Binder design against a YceI family protein

The target is a YceI family protein from Amycolatopsis.

Target sequence: MSDTELLPAPAGTGRTLRPDRCVVEPSLRFLRFPLARARFTATAGYLDVSEDPALFVELDVPSVRTYPWPLKYLIRHDARVLTFTSGEFVVEGRRVRIDGWIGDRPLVLSGELRPVDEEGIVLWAKGILPRPRRAPWYVRRVHVEIAIEFVR

Starting 70-residue minibinder: MRLMTKDELIRLYVGAARAMRRAIRAGASPEERERIRRLADEIMGYIASGDPVDREARLRRYRRVLRRFA

Predicted starting complex, target first:
């Protein structure tokens, strides 16, 4: 018949990332004060919250904006593209827990799905990355906060 | 000849990840699981590189690898 019979579930259950409405903002804190902050542009993504939930997000590293401004040169040195790929993805009502990987580093995102309209949904989530290997001793954790809109 | 879009590649990658989960649940052999893993890695390589990908050739390979779990 056709090769479409062998493809995974139809794309109609999934949503694609809307690049102009996405915020991915890792930050470094000392006590309660943010010491450094980055904002990535998301270039592509996919969200499906059906029976087999999945999340994929692609971040563009060259366009990263940072505070303080020289931090971007450290970030750009290590990678050109960063991807988040979900593994275990649990949905309970609006709340979600997403175990996955950013590059080769584990990242657990916890948050919620917020409908915007009939076609769109926003994923609000937070996570914590372990200390980077090349970070100074006072850097314990990188906090990640995301708000990503997906549309049908 | 029709090239795959990035969105199509991402959907294919997610499909391969789902197929891996289904294969594990079904008790698939290590060889079958390795074939799925290799396909997922290849797709991720195309997503990351941005190289053009022929849709027809890709779908044939996808069909071959994932036949039992699609």
């Amino acid at each position: 018949m056709s090769d479409t019979e062998l493809l995974p579930a139809p794309a109609g259950t999934g949503r694609t990332l809307r690049p102009d409405r996405c915020v991915v903002e890792p930050s470094l804190r000392f006590l309660r004060f943010p010491l450094a902050r980055a904002r990535f542009t998301a270039t592509a993504g996919y969200l499906d919250v059906s029976e087999d939930p999945a999340l994929f997000v692609e971040l563009d590293v060259p366009s990263v904006r940072t505070y303080p401004w020289p931090l971007k040169y450290l970030i750009r040195h290590d990678a050109r593209v960063l991807t988040f790929t979900s593994g275990e993805f649990v949905v309970e009502g609006r709340r979600v827990r997403i175990d996955g990987w950013i590059g080769d580093r584990p990242l657990v995102l916890s948050g919620e799905l917020r409908p915007v309209d009939e076609e769109g949904i926003v994923l609000w989530a937070k996570g914590i990355l372990p200390r980077p290997r090349r970070a100074p001793w006072y850097v314990r954790r990188v906090h990640v906060e995301i708000a990503i809109e997906f549309v049908r | 000849m029709r090239l795959m879009t990035k969105d199509e590649l991402i959907r294919l990658y997610v499909g391969a990840a789902r197929a891996m989960r289904r294969a594990i649940r079904a008790g698939a052999s290590p060889e079958e699981r390795e074939r799925i893993r290799r396909l997922a890695d290849e797709i991720m390589g195309y997503i990351a590189s941005g190289d053009p990908v022929d849709r027809e050739a890709r779908l044939r390979r996808y069909r071959r690898v994932l036949r039992r779990f699609a």

All structures and binding effects described here are computed predictions, not laboratory measurements.

Do the binder mutations Y13N, M44L and R55F strengthen its hold on the target?

Prediction: Yes, binding strengthens. In helix 1, Y13 packed against target F56 and T85, whereas the smaller, polar N13 hydrogen-bonds to T85. In helix 2, L44 only grazes target F56, where M44 packed, but binder I47 now leans on that ring. F55, in helix 3, makes no lasting contact. The three mutations share the credit, and this variant becomes the incumbent, the best design so far.

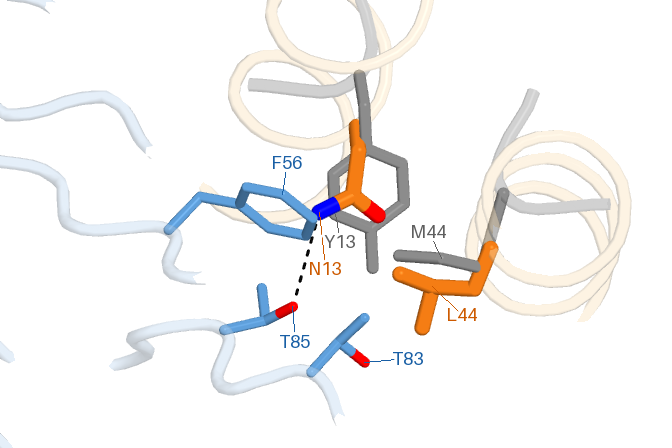
M44L and Y13N beside target F56, T83 and T85, with old side chains gray, new ones orange and target residues blue. Here and below, any dashes link polar atoms that lie close in one sampled model; the discussion ignores those that don't recur across predictions.

Do R63M and A70L help or harm binding?

Prediction: Neither, really. Position 63, in helix 3, trades target M1 for P8, and L70, at the binder's tail, also reaches P8. Nonpolar side chains suit a proline ring, but the new packing brings no clear benefit, so the incumbent stays.

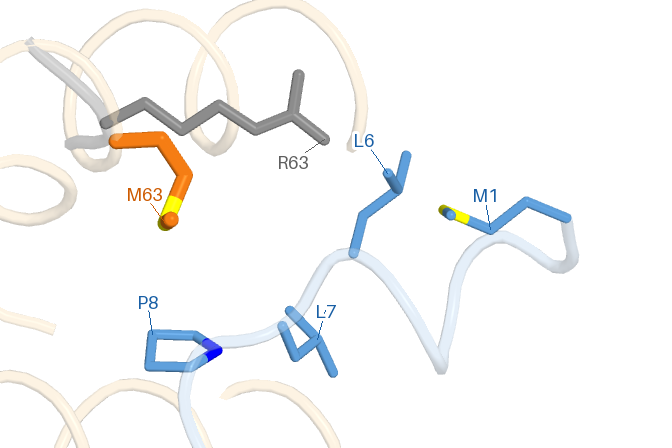
R63M near target M1, L6, L7 and P8.

If the binder carried R11I and L66F, would binding get stronger?

Prediction: No, it would stay about the same. R11, in helix 1, lay against target Y46, while the shorter I11 only brushes P8. F66, in helix 3, loses the leucine's contact with target L6. Both contacts appear dispensable here, but neither mutation is kept.

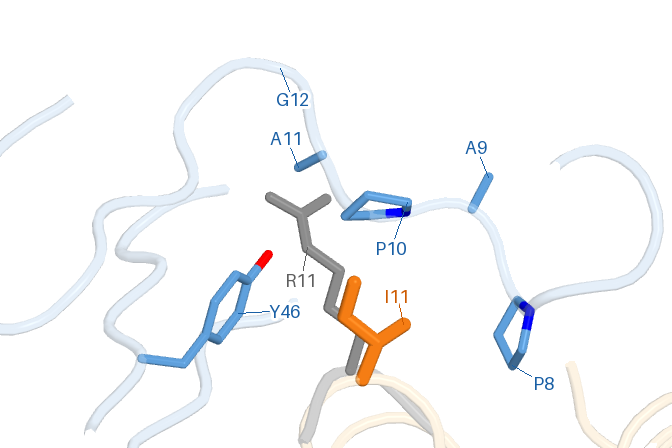
R11I near target P8, A9, P10 and Y46.

Should V14Y and F69N be avoided?

Prediction: Yes, binding drops sharply, and the variant has no reliable bound position. V14, in helix 1, sat against target Y46, where a bulky tyrosine may not fit. F69, in the tail, had no lasting target contact, though losing it could affect the binder's fold.

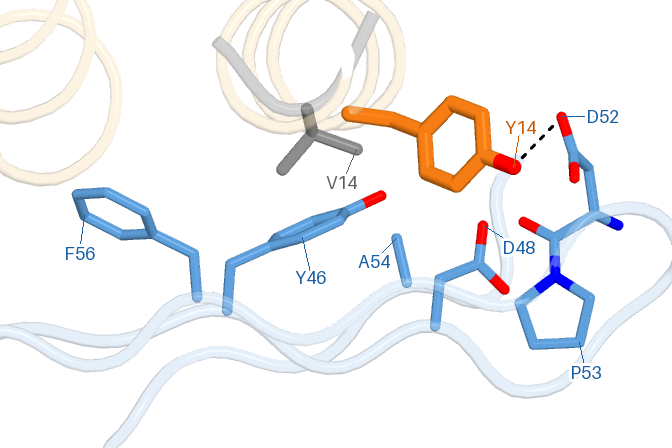
V14Y near target Y46, A54 and F56.

Do R18M and L66I strengthen the binder's grip?

Prediction: No, it gets much weaker, and the binder's placement becomes uncertain. R18, in helix 1, formed salt bridges with target D48 and D52 and hydrogen-bonded to the D52 backbone, which methionine cannot reproduce. L66 touched target L6, and branched isoleucine is less comfortable in a helix. Either mutation could be responsible.

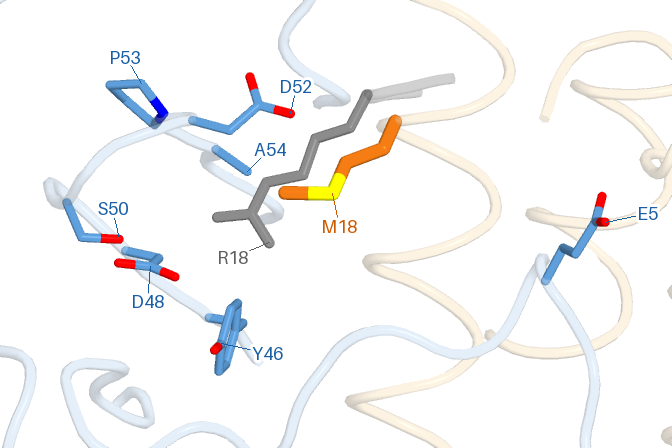
R18M near target D48, D52 and P53.

Do R18V, R21K and I24R, all in helix 1, help or harm?

Prediction: They harm binding, leaving no dependable model of the complex. V18 gives up the charge that paired with target D48 and D52. R21 paired with D52, packed against target E88 and hydrogen-bonded to the backbone of P53 and G87; lysine keeps its charge but has fewer hydrogen-bond donors. I24 made no lasting contact. Their separate effects are unknown.

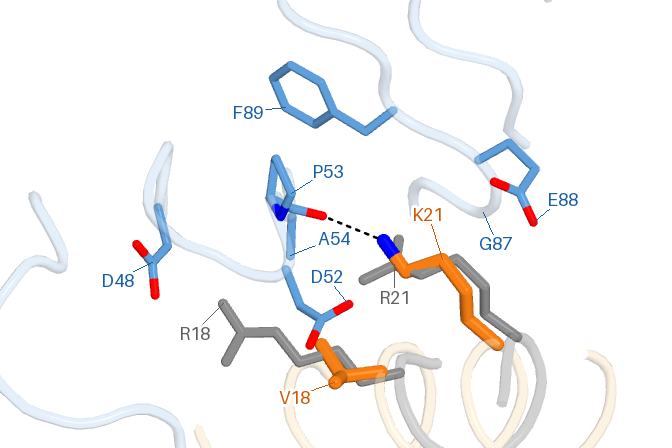
R21K and R18V near target D48, D52, P53 and E88.

With R25Y and F55L, would the binder hold on more tightly?

Prediction: No, binding would weaken greatly, with no convincing docked arrangement. R25, in helix 1, formed a salt bridge with target E88, which neutral tyrosine cannot do. That is a plausible cause, although F55 could matter through the fold despite lacking a steady target contact.

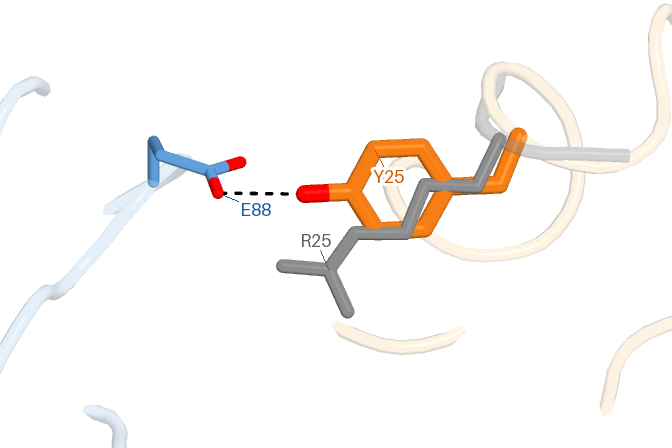
R25Y beside target E88.

Should A16T, R21S, A48R and F55H be avoided?

Prediction: As a set, yes; binding falls steeply and the binder cannot be placed reliably. Serine is short and uncharged, so it probably forfeits the reach of R21 to target D52 and E88. A48, in helix 2, only skimmed target V81, while A16 and F55 had no steady contacts, but those mutations might disturb the helical bundle.

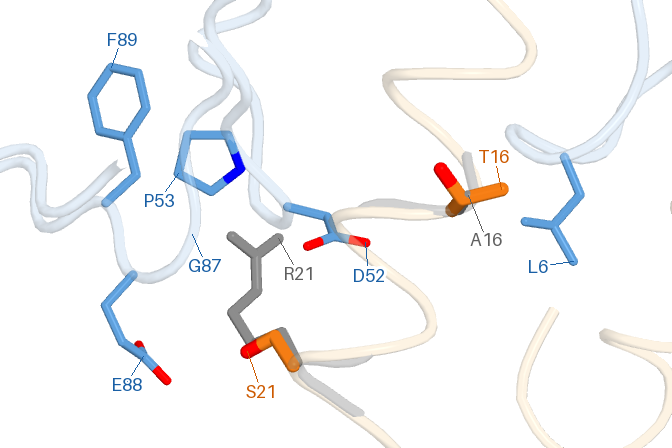
R21S and A16T, overlaid on the incumbent's pose, with target L6, D52, P53 and E88.

Do I10W and A70W strengthen binding?

Prediction: No, it becomes far weaker, and no trustworthy pose emerges. I10, in helix 1, rested on the target's strand residue F56, and tryptophan may be too large for that spot. A70 had no steady contact, but its replacement cannot be cleared of blame.

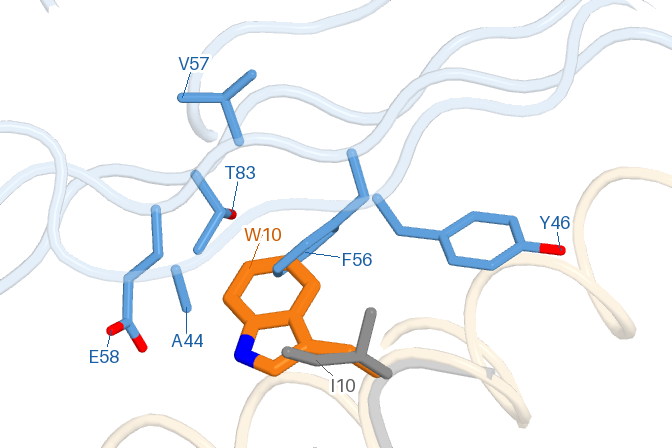
I10W, overlaid on the incumbent's pose, near target Y46, F56 and E58.

Put plainly, do R21K and R63A help or harm?

Prediction: They help. K21 retains the salt bridge to target D52 and the packing against E88, though it loses the backbone hydrogen bonds. Helix-friendly A63 sits against target L6, where arginine touched M1. Lysine evidently can serve at 21, despite its part in an earlier setback. Both mutations enter the incumbent.

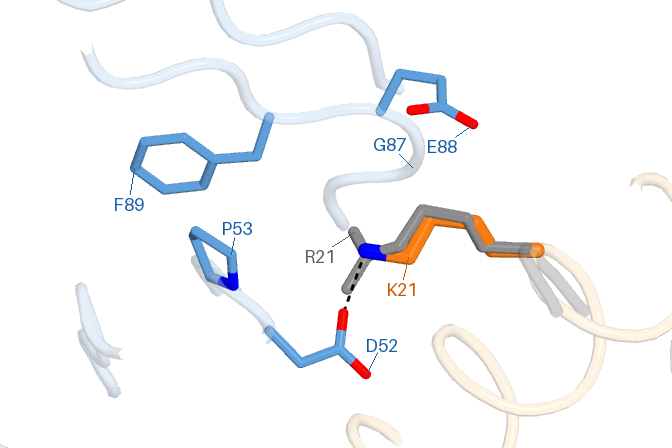
R21K near target D52, P53, G87 and E88.

If the binder carried R18K and L66Y, would it bind more strongly?

Prediction: No, it would bind far more weakly, with its position unresolved. Lysine preserves the charge facing target D48 and D52 but may not match arginine's hydrogen-bond geometry. L66 has no steady target contact in this incumbent, so any harm from tyrosine there is not explained by lost contacts.

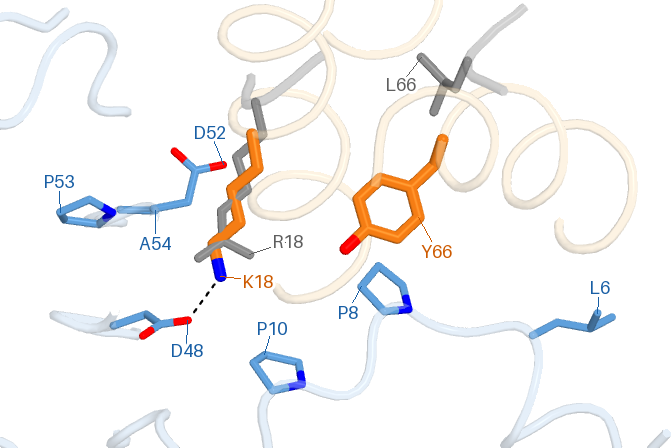
R18K and L66Y with target L6, P8, D48 and D52.

Should N13Q and R18V be avoided?

Prediction: Together, yes; binding drops heavily and no bound arrangement is convincing. Glutamine's extra length may spoil the hydrogen bond from N13 to target T85, while valine removes the salt bridges to D48 and D52. Disturbing both sites at once may be too much.

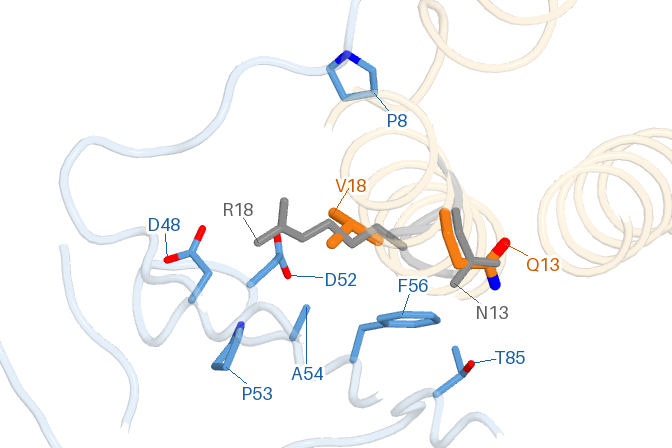
R18V and N13Q with target D48, D52, F56 and T85.

Do A17N and D41Q strengthen the binder's hold?

Prediction: Yes, binding strengthens, though the mutated residues' contacts do not show why. N17, in helix 1, grazes target T85 and S86 just as alanine did, and Q41, in helix 2, stays off the interface. Elsewhere, binder K21 gains a hydrogen bond to the target's G87 backbone and L44 packs against T85, while N13 loses its bond to T85. This variant takes over as incumbent.

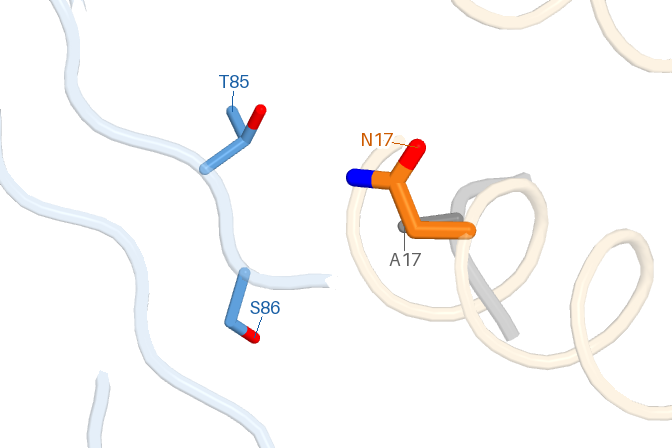
A17N beside target T85 and S86.

Do R18V, M20N, L66A and A70L help or harm?

Prediction: They help. V18 still packs against target D52, although the arginine's polar bonds disappear, as does the salt bridge from binder K21. L70 now reaches target L6, while N20 and A66 make no steady contact. Binder R11 gains packing on target L7 and a hydrogen bond to the P8 backbone, and V14 also meets P8. A closer fit to this N-terminal stretch may offset the lost charge pairs. Arginine at 18 is therefore replaceable in this setting, and all four mutations are carried forward.

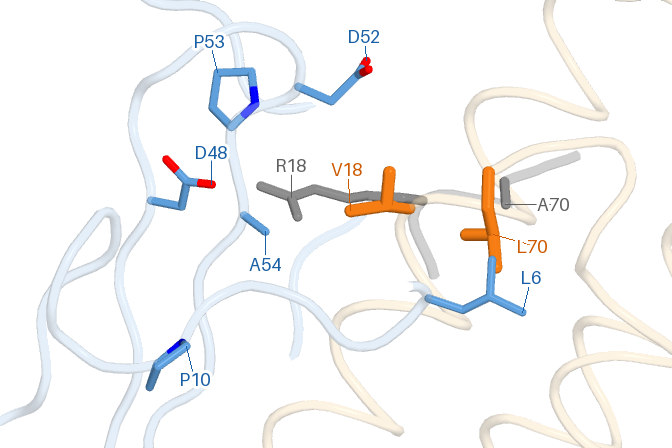
R18V and A70L with target L6, P10, D48 and D52.

Would R25Q and L44M make binding stronger?

Prediction: No, it would weaken drastically, leaving the pose in doubt. R25 now bridges target D52 and E88, and glutamine lacks the charge for that. L44 packed against target F56 and T83. Since methionine made a similar F56 contact in the starting design, R25Q is the likelier culprit, though it is not tested alone.

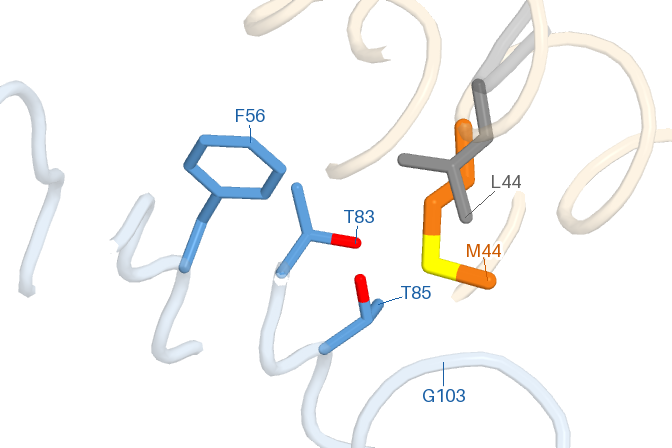
L44M near target F56, T83 and T85.

Should L12K, F55L, R67F and L70I be avoided?

Prediction: Yes, binding drops sharply, and the binder shifts on the target. In helix 1, K12 swaps packing on target L7 for a hydrogen bond to the T4 backbone. In the tail, F67 abandons a salt bridge with target D3 to touch L6, and I70 moves from L6 to L7 and P8. L55 loses a faint touch on target T4. Binder R11 also lets go of target L7, P8 and P10, suggesting that the new contacts come at the expense of a better fit.

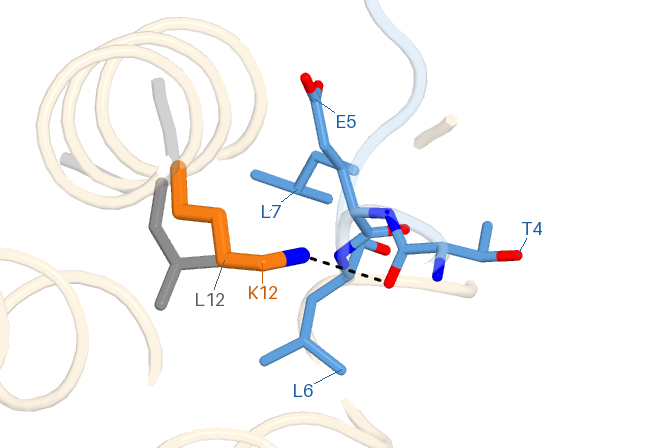
L12K near target T4, E5, L6 and L7.

Do R11W, R25E, R67N and L70M strengthen binding?

Prediction: No, it gets far weaker, with no credible placement. R11 lay along target L7, P8, P10 and Y46, a path rigid tryptophan may not follow. E25 puts a negative charge where arginine met target D52 and E88, so repulsion is likely. N67 cannot form the salt bridge to target D3, and M70 alters the residue resting on L6. Several losses may add up.

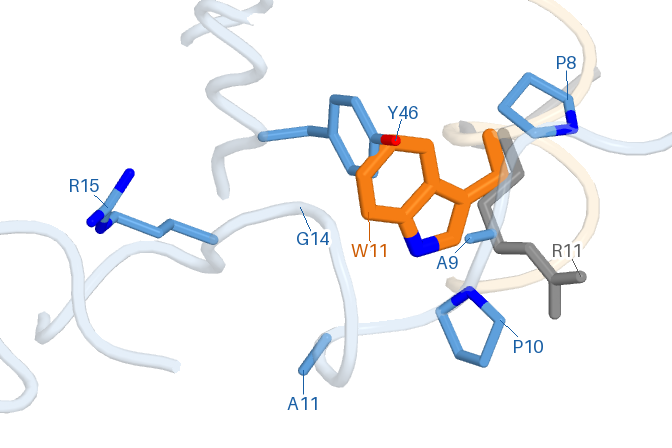
R11W, overlaid on the incumbent's pose, near target P8, P10 and Y46.

Do N17L and L59H help or harm?

Prediction: They harm binding severely, and the complex becomes uncertain. L59, in helix 3, packed against target D3, T4 and L7, and polar histidine may fit there poorly. N17 only skimmed target T85 and S86, but leucine could crowd that polar spot.

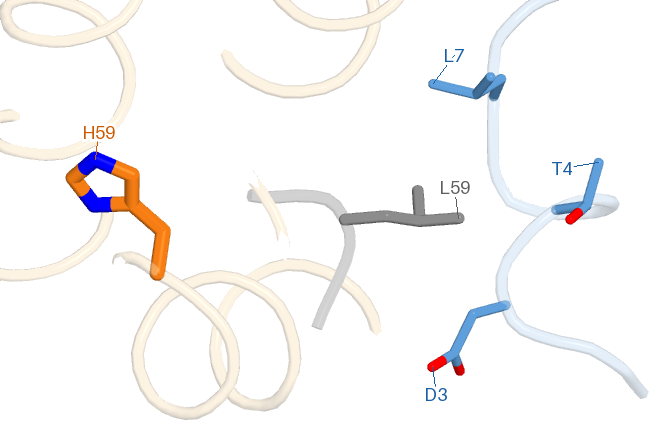
L59H, overlaid on the incumbent's pose, near target D3, T4 and L7.

The best design overall is the incumbent carrying Y13N, A17N, R18V, M20N, R21K, D41Q, M44L, R55F, R63A, L66A and A70L. It is predicted to bind far better than the start, with a confidently modelled interface.

Final sequence: MRLMTKDELIRLNVGANVANKRAIRAGASPEERERIRRLAQEILGYIASGDPVDFEARLRRYARVARRFL

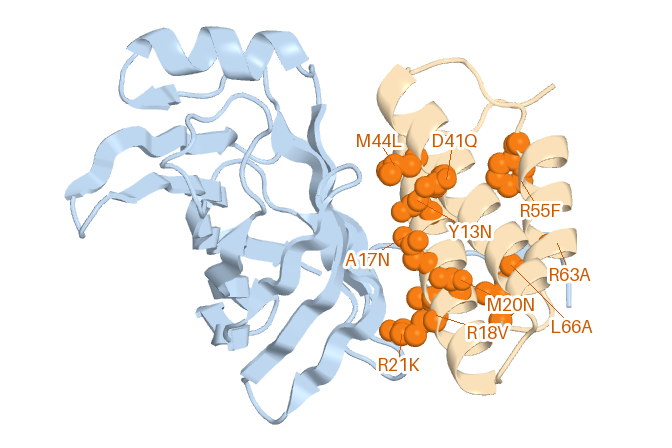
The final complex, with the target pale blue, the binder pale orange and side chains that differ from the start as orange spheres.

What does this target want from a binder?

The predictions favor modestly sized side chains over the target's strands: binder I10, N13, L44 and I47 against F56, and V14 against Y46. They favor positive charge opposite its acidic residues, with binder K6 at E58, R22 at D52, R25 at D52 and E88, and R67 at D3. Binder K21 reaches the target's P53 backbone and E88, while position 18 can be valine in the right company. The target's N-terminal stretch is best met by the long, flexible binder R11 and by the hydrophobic L12, L59, Y62 and L70.

The predictions argue against large aromatics at binder positions 10 and 14, removing the positive charge at 21 or 25, and polar replacements for L12 or L59. Every variant replacing F55 also fares badly, although it has little target contact. All these mutations came in combinations, so each warning is an inference.